# Fitting a nanobody to a Gloeobacter DUF2511 protein

The surface this nanobody covered on its target, a DUF2511 domain-containing protein from Gloeobacter, was made up of short strands and neighbouring loops. It combined hydrophobic side chains with several arginines, a lysine and an aspartate. Every effect described here came from a structure prediction model's assessment of the interface, so both structures and outcomes were computed rather than measured.

Target sequence, possibly one domain of the protein: MMRTWINSLVLLSVVGATVVGCSSGPKIEGRVVKQEARKVDFGASWPFTVDKGDLACINGSQLVFIARGRAYALNEAAARKFDPIDSIQADDPDLERAKQGIKMPLDAFIDKGRQLCSQSY

Starting nanobody: QVQLQESGGGLVQAGGSLRLSCAASGSIFSILRVDWDRQAPGKQRELVATIYDFGLIIYADSVKGRFTISRDNAKNTVYLQMNSLKPEDTAVYYCNALIEVPGRPPQRYWGQGTQVTVSS

Predicted complex (target, then binder):
């Protein structure tokens, strides 16, 4: 059963709170918008063999994952300039599928990256 | 046509410094990315540093804080400043670049390599 909530408009101004030292939000430097991504925060759909890295959107459309001293392409727009993701993509958790060379899907991670691109304007 | 020329290698004592240069020449529309790789005897080639046209710089963990990649766009030249050198840094250093020439998709070009030897 879904209900619309009556919002207490007066009390919900916490979004504008000053946050010193909080690094959960994206960082913007020129044409690059990036944010740290960690396996522990992402959950079971984490598709990489490394436990953390930087998710970055470049020029509003190129998605990359930065880890182990490399920037890996997550989408077609990035593929011409950045490294293939294959070397750090984890195997599928199903042992039979992993034996066939099937890798963890990137879809959930790419969807998160598209949200980052929309913040760059 | 497009050529990459490395320079600046040599013999240096541990703790010393060297600056490598990678100069690109020919019909160049843009240089999208320049990598420095190295290969020590009996080891696999490894990526050392990358600089992209939009300014992103990435270092291998083994050189972070000691090496600095930079570029001079007017000269189509990329530099690798190597400080606090260790014997483990002994290798042939290669530059390679993803370069766009007029009328063609971007392609990779490689230099011939320059030897860096760090004595203990």
């Amino acid at each position: 059963m879904m209900r619309t909530w009556i919002n207490s408009l007066v009390l919900l101004s916490v979004v504008g709170a000053t946050v010193v030292g909080c690094s959960s939000g994206p960082k913007i430097e020129g044409r690059v918008v990036k944010q740290e991504a960690r396996k522990v925060d992402f959950g079971a759909s984490w598709p990489f063999t490394v436990d953390k890295g930087d998710l970055a959107c470049i020029n509003g459309s190129q998605l990359v994952f930065i880890a182990r001293g490399r920037a890996y392409a997550l989408n077609e727009a990035a593929a011409r300039k950045f490294d293939p993701i294959d070397s750090i993509q984890a195997d599928d958790p199903d042992l039979e599928r992993a034996k066939q060379g099937i890798k963890m899907p990137l879809d959930a991670f790419i969807d998160k990256g598209r949200q980052l691109c929309s913040q760059s304007y | 046509q497009v050529q990459l020329q490395e320079s600046g290698g040599g013999l240096v004592q541990a703790g010393g410094s060297l600056r490598l240069s990678c100069a690109a020449s020919g019909s160049i529309f843009s240089i999208l990315r320049v990598d420095w790789d190295r290969q020590a005897p009996g080891k696999q080639r490894e990526l050392v540093a990358t600089i992209y046209d939009f300014g992103l710089i990435i270092y291998a963990d083994s050189v972070k804080g000691r090496f600095t990649i930079s570029r001079d766009n007017a000269k189509n030249t990329v530099y690798l400043q190597m400080n606090s050198l260790k014997p483990e840094d002994t290798a042939v250093y290669y530059c390679n670049a993803l370069i766009e020439v007029p009328g063609r998709p971007p392609q990779r070009y490689w230099g011939q390599g320059t030897q860096v030897t760090v004595s203990s």

Numbering runs sequentially along each chain, without an antibody scheme. In the starting model, binder R33 in CDR1 formed a salt bridge with target D83 and a hydrogen bond to the backbone of target K81, while sitting near the like charge of target R70. The binder's framework L47 rested against that same R70.

CDR2 supplied the rest. Binder Y52 lay against target K81 and F82, and binder D53 paired with the charge of K81. Binder F54 covered target V32, I58 and F82, and binder I58 covered target G69, R70 and A71.

A script chose the mutations, all in the binder. Each design was built on and compared with the incumbent, meaning the best design up to that point.

## Design 1: R33K

In this binder, R33K was predicted to reduce binding sharply, and the starting design stayed. Arginine had engaged both target D83 and the backbone of target K81, whereas the lysine variant could not be placed reliably. Lysine keeps the charge but lacks the broad guanidinium group, which can donate hydrogen bonds in several directions. That geometry probably mattered here.

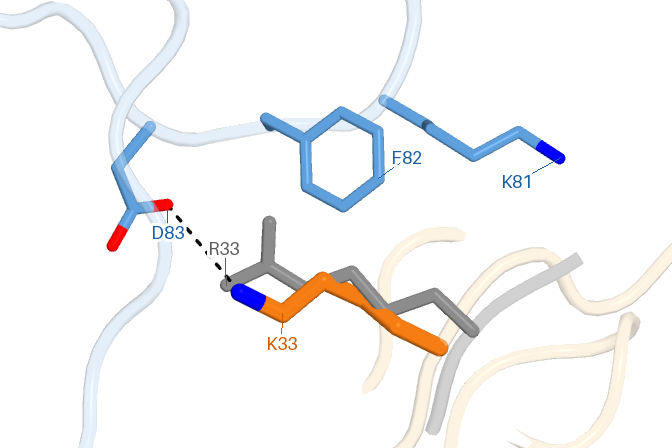
R33K near target K81, F82 and D83, with the old side chain in gray, the new one in orange and target residues in blue. These views use one predicted model apiece and draw its polar contacts as dashes; the text goes by what most predictions agree on, which may be fewer bonds.

## Design 2: L32E, R33Y and P106F

Under L32E, R33Y and P106F, the modelled interface became much weaker, and all three were dropped. Binder L32 in CDR1 had only grazed target K81, and binder P106 in CDR3 had grazed target R80. No credible complex emerged. Tyrosine cannot form a salt bridge with target D83, which made R33Y the natural suspect, though its effect was not separated from the others.

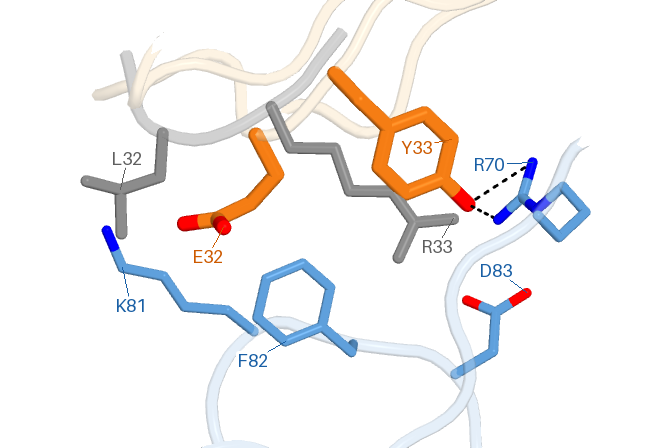
R33Y and L32E beside target R70, K81, F82 and D83.

## Design 3: Y52K and Y59R

Y52K with Y59R was predicted to fall far below the incumbent and was discarded. Binder Y52 had leaned on target K81 and F82, while binder Y59, also in CDR2, had just brushed target G69. The variant's position was uncertain. Losing an aromatic ring and adding positive charge against an already basic surface could both have hurt.

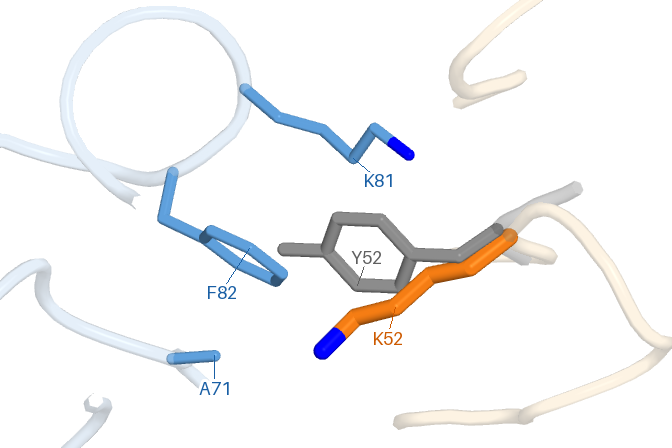
Y52K, overlaid on the earlier design's pose, with target A71, K81 and F82.

## Design 4: Y59N

Y59N left predicted binding essentially unchanged and was not adopted. Asparagine made the same glancing contact with target G69 that tyrosine had. Since a large ring could give way to a small amide, this side chain probably contributed little.

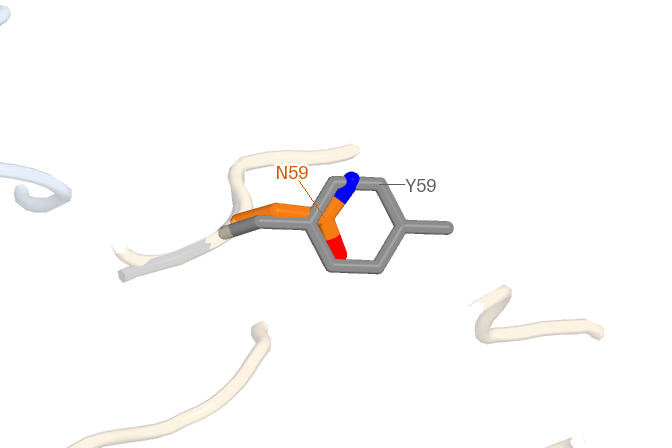
Y59N, with no target residue close enough to be drawn.

## Design 5: L98F

With L98F, the computed interface became far weaker, so leucine stayed. This CDR3 residue had made only faint contact with target R80 and K81, and the variant found no dependable binding position. Such light contacts did not explain the loss. The larger ring may have crowded the interface or disturbed the binder's own loops.

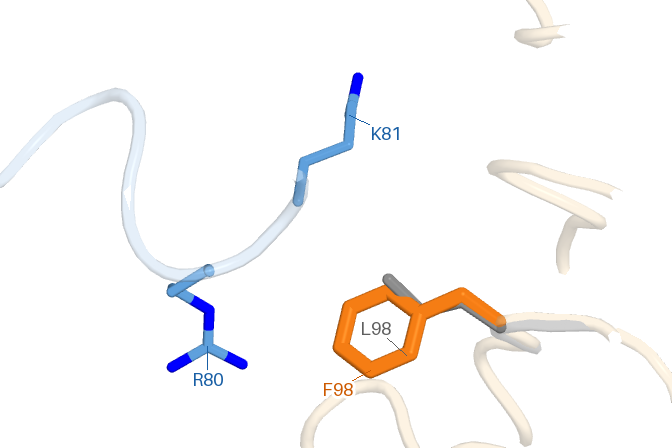
L98F, superimposed on the earlier design's pose, near target R80 and K81.

## Design 6: I58E

The prediction for I58E put it far below the incumbent, which was retained. Binder I58 had sat against target G69, R70 and A71, and with glutamate the model could not settle on a complex. An acid beside an arginine can look attractive, but this spot apparently called for nonpolar contact. Burying a carboxylate costs hydration that a nearby charge may not repay.

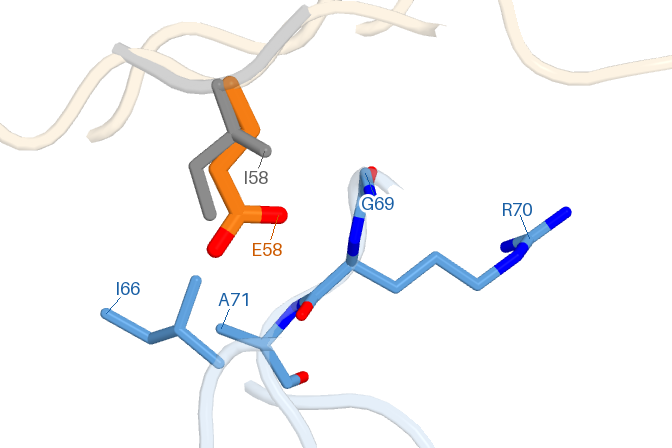
I58E, placed on the earlier design's pose, among target I66, G69, R70 and A71.

## Design 7: F54G, I58L and R104E

Together, F54G, I58L and R104E boosted predicted binding, and this design became the incumbent. Binder G54 gave up the ring's contacts with target V32, I58 and F82, and only skimmed target R31, V32, N59 and K81. The binder moved somewhat, and its L56, in CDR2, now met target V32 and I66. Binder L58 kept the isoleucine's contacts and also reached target I66.

Removing the ring may have let the leucines settle onto the hydrophobic strands. Position 104 in CDR3 had no consistent target contact as either arginine or glutamate. None of the three mutations could be credited individually.

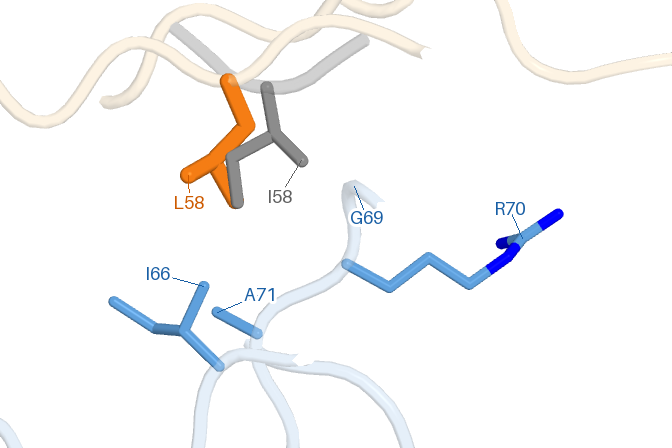
I58L against target I66, G69, R70 and A71.

## Design 8: R33K and Y59W

Under R33K and Y59W, the predicted interface became weaker, and neither was kept. Binder K33 retained the salt bridge with target D83 but lost the hydrogen bond to the backbone of target K81. Binder W59, like tyrosine, merely brushed target G69. The missing hydrogen bond was the likelier cause, although tryptophan was never tested alone.

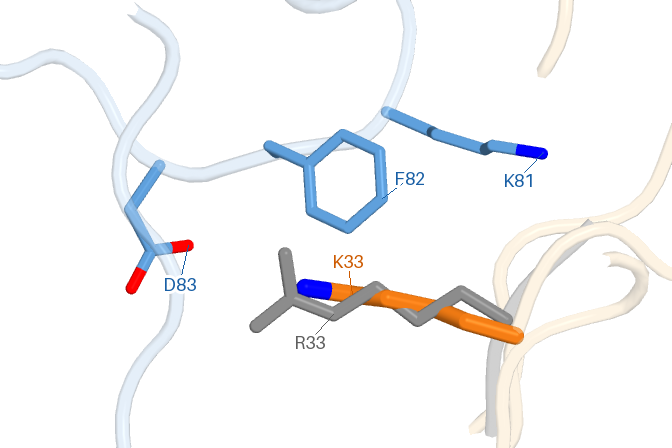
R33K alongside target K81, F82 and D83.

## Design 9: L32D and D53E

L32D with D53E came out above the incumbent in the prediction, and both were carried forward. Binder D32 lay against target K81, as leucine had in the incumbent. Binder E53 kept the salt bridge to K81, added one to target R31 and hydrogen-bonded to target N59. The binder readjusted, with its Y52 leaving target K81 and gaining contact with target A71.

Glutamate's extra methylene plausibly provided the reach to R31, and another acid near K81 suited the local charge. The share belonging to each mutation remained unknown.

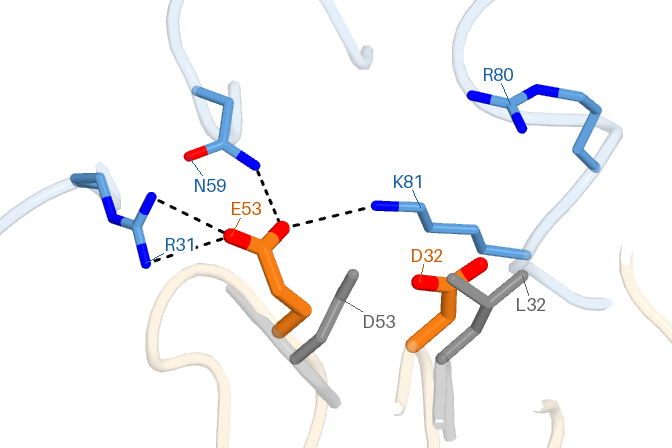
D53E and L32D with target R31, N59, R80 and K81.

## Design 10: L56K

In this binder, L56K was expected to reduce binding severely, and it was rejected. Binder L56 had nestled against target V32, I58 and I66, and the lysine variant yielded no trustworthy arrangement. Those aliphatic side chains offer nothing to compensate an ammonium group, so the mutation probably spoiled a hydrophobic contact.

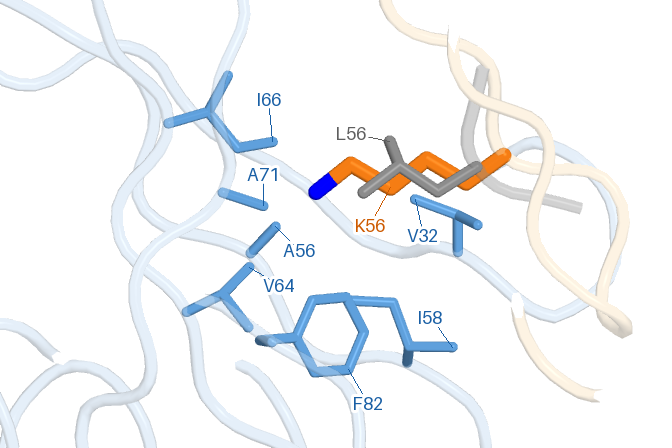
L56K, overlaid on the earlier design's pose, near target V32, I58, I66 and F82.

## Design 11: G54A

With G54A, the modelled interface became stronger, giving a new incumbent. Glycine had loosely approached target R31, V32, I58 and N59, whereas alanine sat firmly against R31. Binder E53 gained a backbone hydrogen bond to that arginine and kept its salt bridge there.

There were apparent costs. Binder E53 lost its links to target N59 and K81, binder L56 left target I58, and the binder's framework R71 came near the like charge of target R31. The added methyl may have outweighed these by improving the fit and restraining a flexible loop.

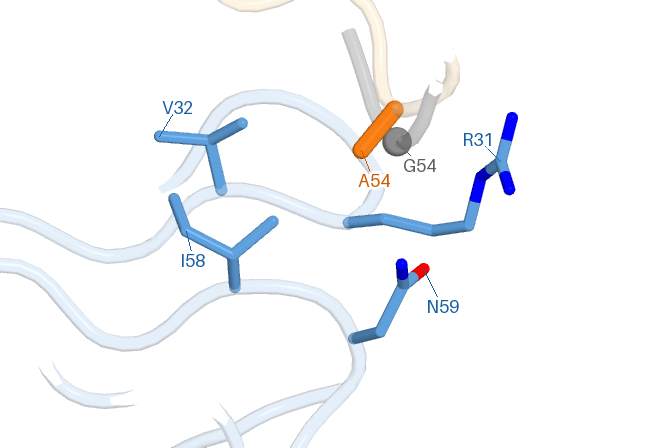
G54A next to target R31, V32, I58 and N59.

## Design 12: R33E, L98E and E100R

The combination of R33E, L98E and E100R was computed to lie far below the incumbent and was set aside. The binder adopted a different orientation. Its E33 abandoned target D83, forming a salt bridge with target K81 and hydrogen bonds to target N59 and Q62.

Binder L98 had by now been resting on target K81, but E98 only grazed target R31 and N59. Binder R100 in CDR3 pressed against the like-charged target R31, where glutamate had lightly touched K81. Charge reversal at 33 may have driven the rearrangement, and the new polar contacts evidently did not make up for what was lost.

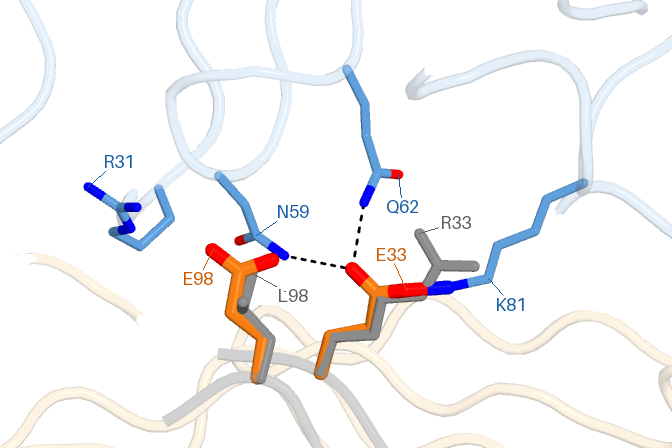
R33E and L98E with target R31, N59, Q62 and K81, the old binder being laid onto the new pose.

## Design 13: E53S, A54R and L58F

E53S, A54R and L58F together cut predicted binding drastically, so the incumbent stood. No reliable complex was obtained, and each mutation offered a possible reason. Serine removed the salt bridge with target R31, arginine put a positive charge where alanine had touched R31, and phenylalanine added bulk where leucine had fitted against target I66, G69, R70 and A71.

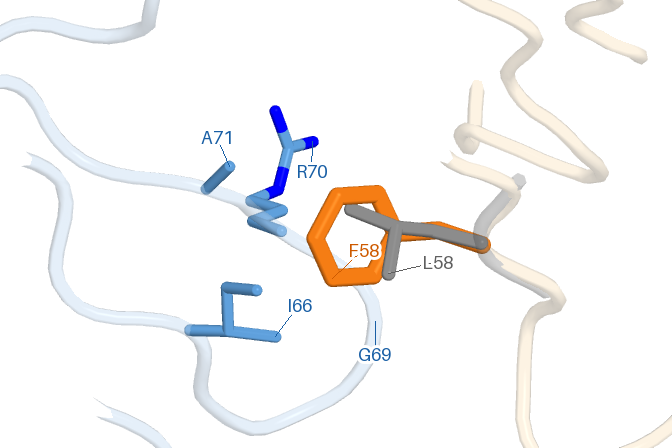
L58F, superimposed on the earlier design's pose, with target I66, G69, R70 and A71.

## Design 14: R33K

Under R33K alone, the computed interface became much weaker than the incumbent's, and arginine stayed. Lysine again held the salt bridge to target D83 without the hydrogen bond to the backbone of target K81. It also no longer sat close to target R70, but any relief from repulsion was insufficient. With no accompanying mutation, this was good evidence that charge alone could not do the arginine's job.

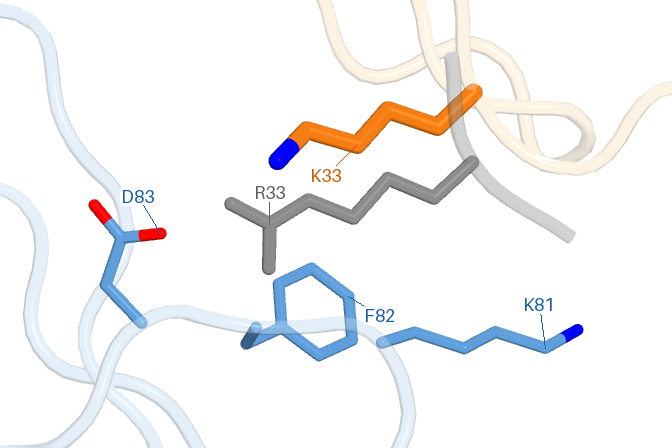
R33K with target K81, F82 and D83.

## Design 15: D32M

The prediction placed D32M far below the incumbent, and aspartate was retained. Binder D32 had contacted target K81, but methionine lay against target R80 and the binder slid. Binder R33 lost its hydrogen bond to the K81 backbone, and binder E53 lost its hydrogen bond and salt bridge to target R31.

New contacts from binder R33 and D35 to target R70, and from binder L47 to target G69, did not compensate. Leucine had served at 32 earlier, so an acid was not indispensable. Aspartate more likely helped hold this particular alignment.

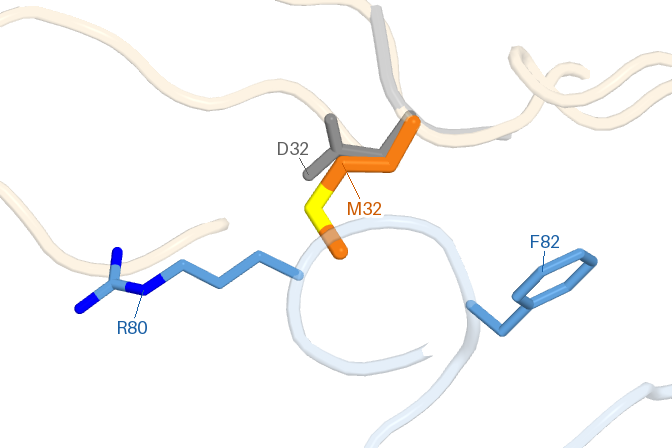
D32M near target R80 and F82, with the old binder laid onto the new pose.

## Design 16: R33I, L56I and L58I

In this binder, R33I, L56I and L58I were predicted to reduce binding greatly, and none was kept. The model could not place the variant with confidence. Isoleucine at 33 could supply neither of the arginine's polar bonds, which may have been enough. Branching closer to the backbone might also have altered the fit of binder 56 against target V32 and I66, or binder 58 against target I66 and G69 to A71, although the starting design had carried isoleucine at 58.

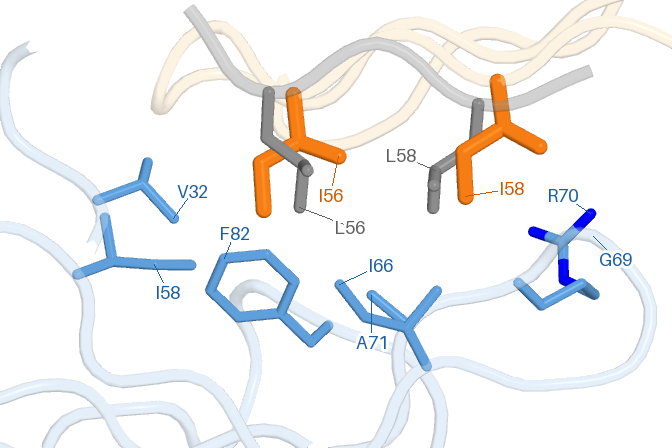
L58I and L56I facing target V32, I58, I66, G69, R70, A71 and F82.

## The resulting nanobody

The best overall was design 11, which differed from the start by L32D, D53E, F54A, I58L and R104E. Its predicted interface was confident and far better than the starting one.

Final sequence: QVQLQESGGGLVQAGGSLRLSCAASGSIFSIDRVDWDRQAPGKQRELVATIYEAGLILYADSVKGRFTISRDNAKNTVYLQMNSLKPEDTAVYYCNALIEVPGEPPQRYWGQGTQVTVSS

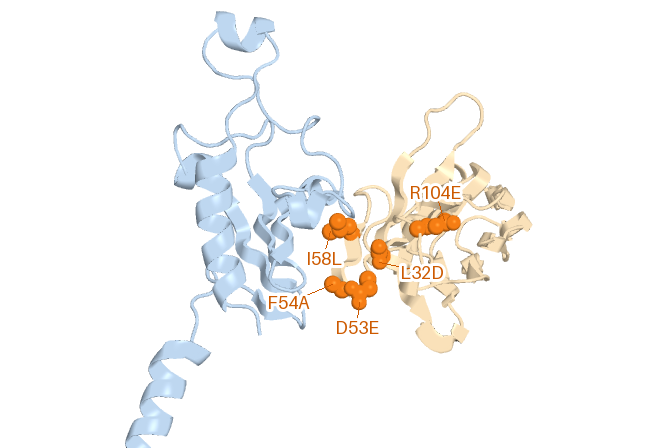
The whole final complex, with the target pale blue, the binder pale orange and side chains that differ from the start as orange spheres.

## What this target wants from a binder

The predictions favored arginine at binder position 33, linking target D83 to the backbone of target K81. Every design that replaced it fared worse, even with lysine. They also favored aliphatic side chains at binder 56 and 58, with leucines covering target V32, I66 and G69 to A71. Binder Y52 against target A71 and F82, and binder L47 against target R70, completed that patch.

Around the target's basic loops, the preferred binder had glutamate at 53 and alanine at 54 facing target R31, aspartate at 32 and leucine at 98 against target K81, and proline at 106 against target R80. Support from single mutations was clearest for binder D32, R33, A54, L56 and L98. Binder 59 tolerated asparagine, and E104 was carried along with no demonstrated role.

The predictions argued against charged side chains at binder 56 or 58, phenylalanine at 98 and methionine at 32. More tentatively, they disfavored extra positive charge facing target R31 or K81.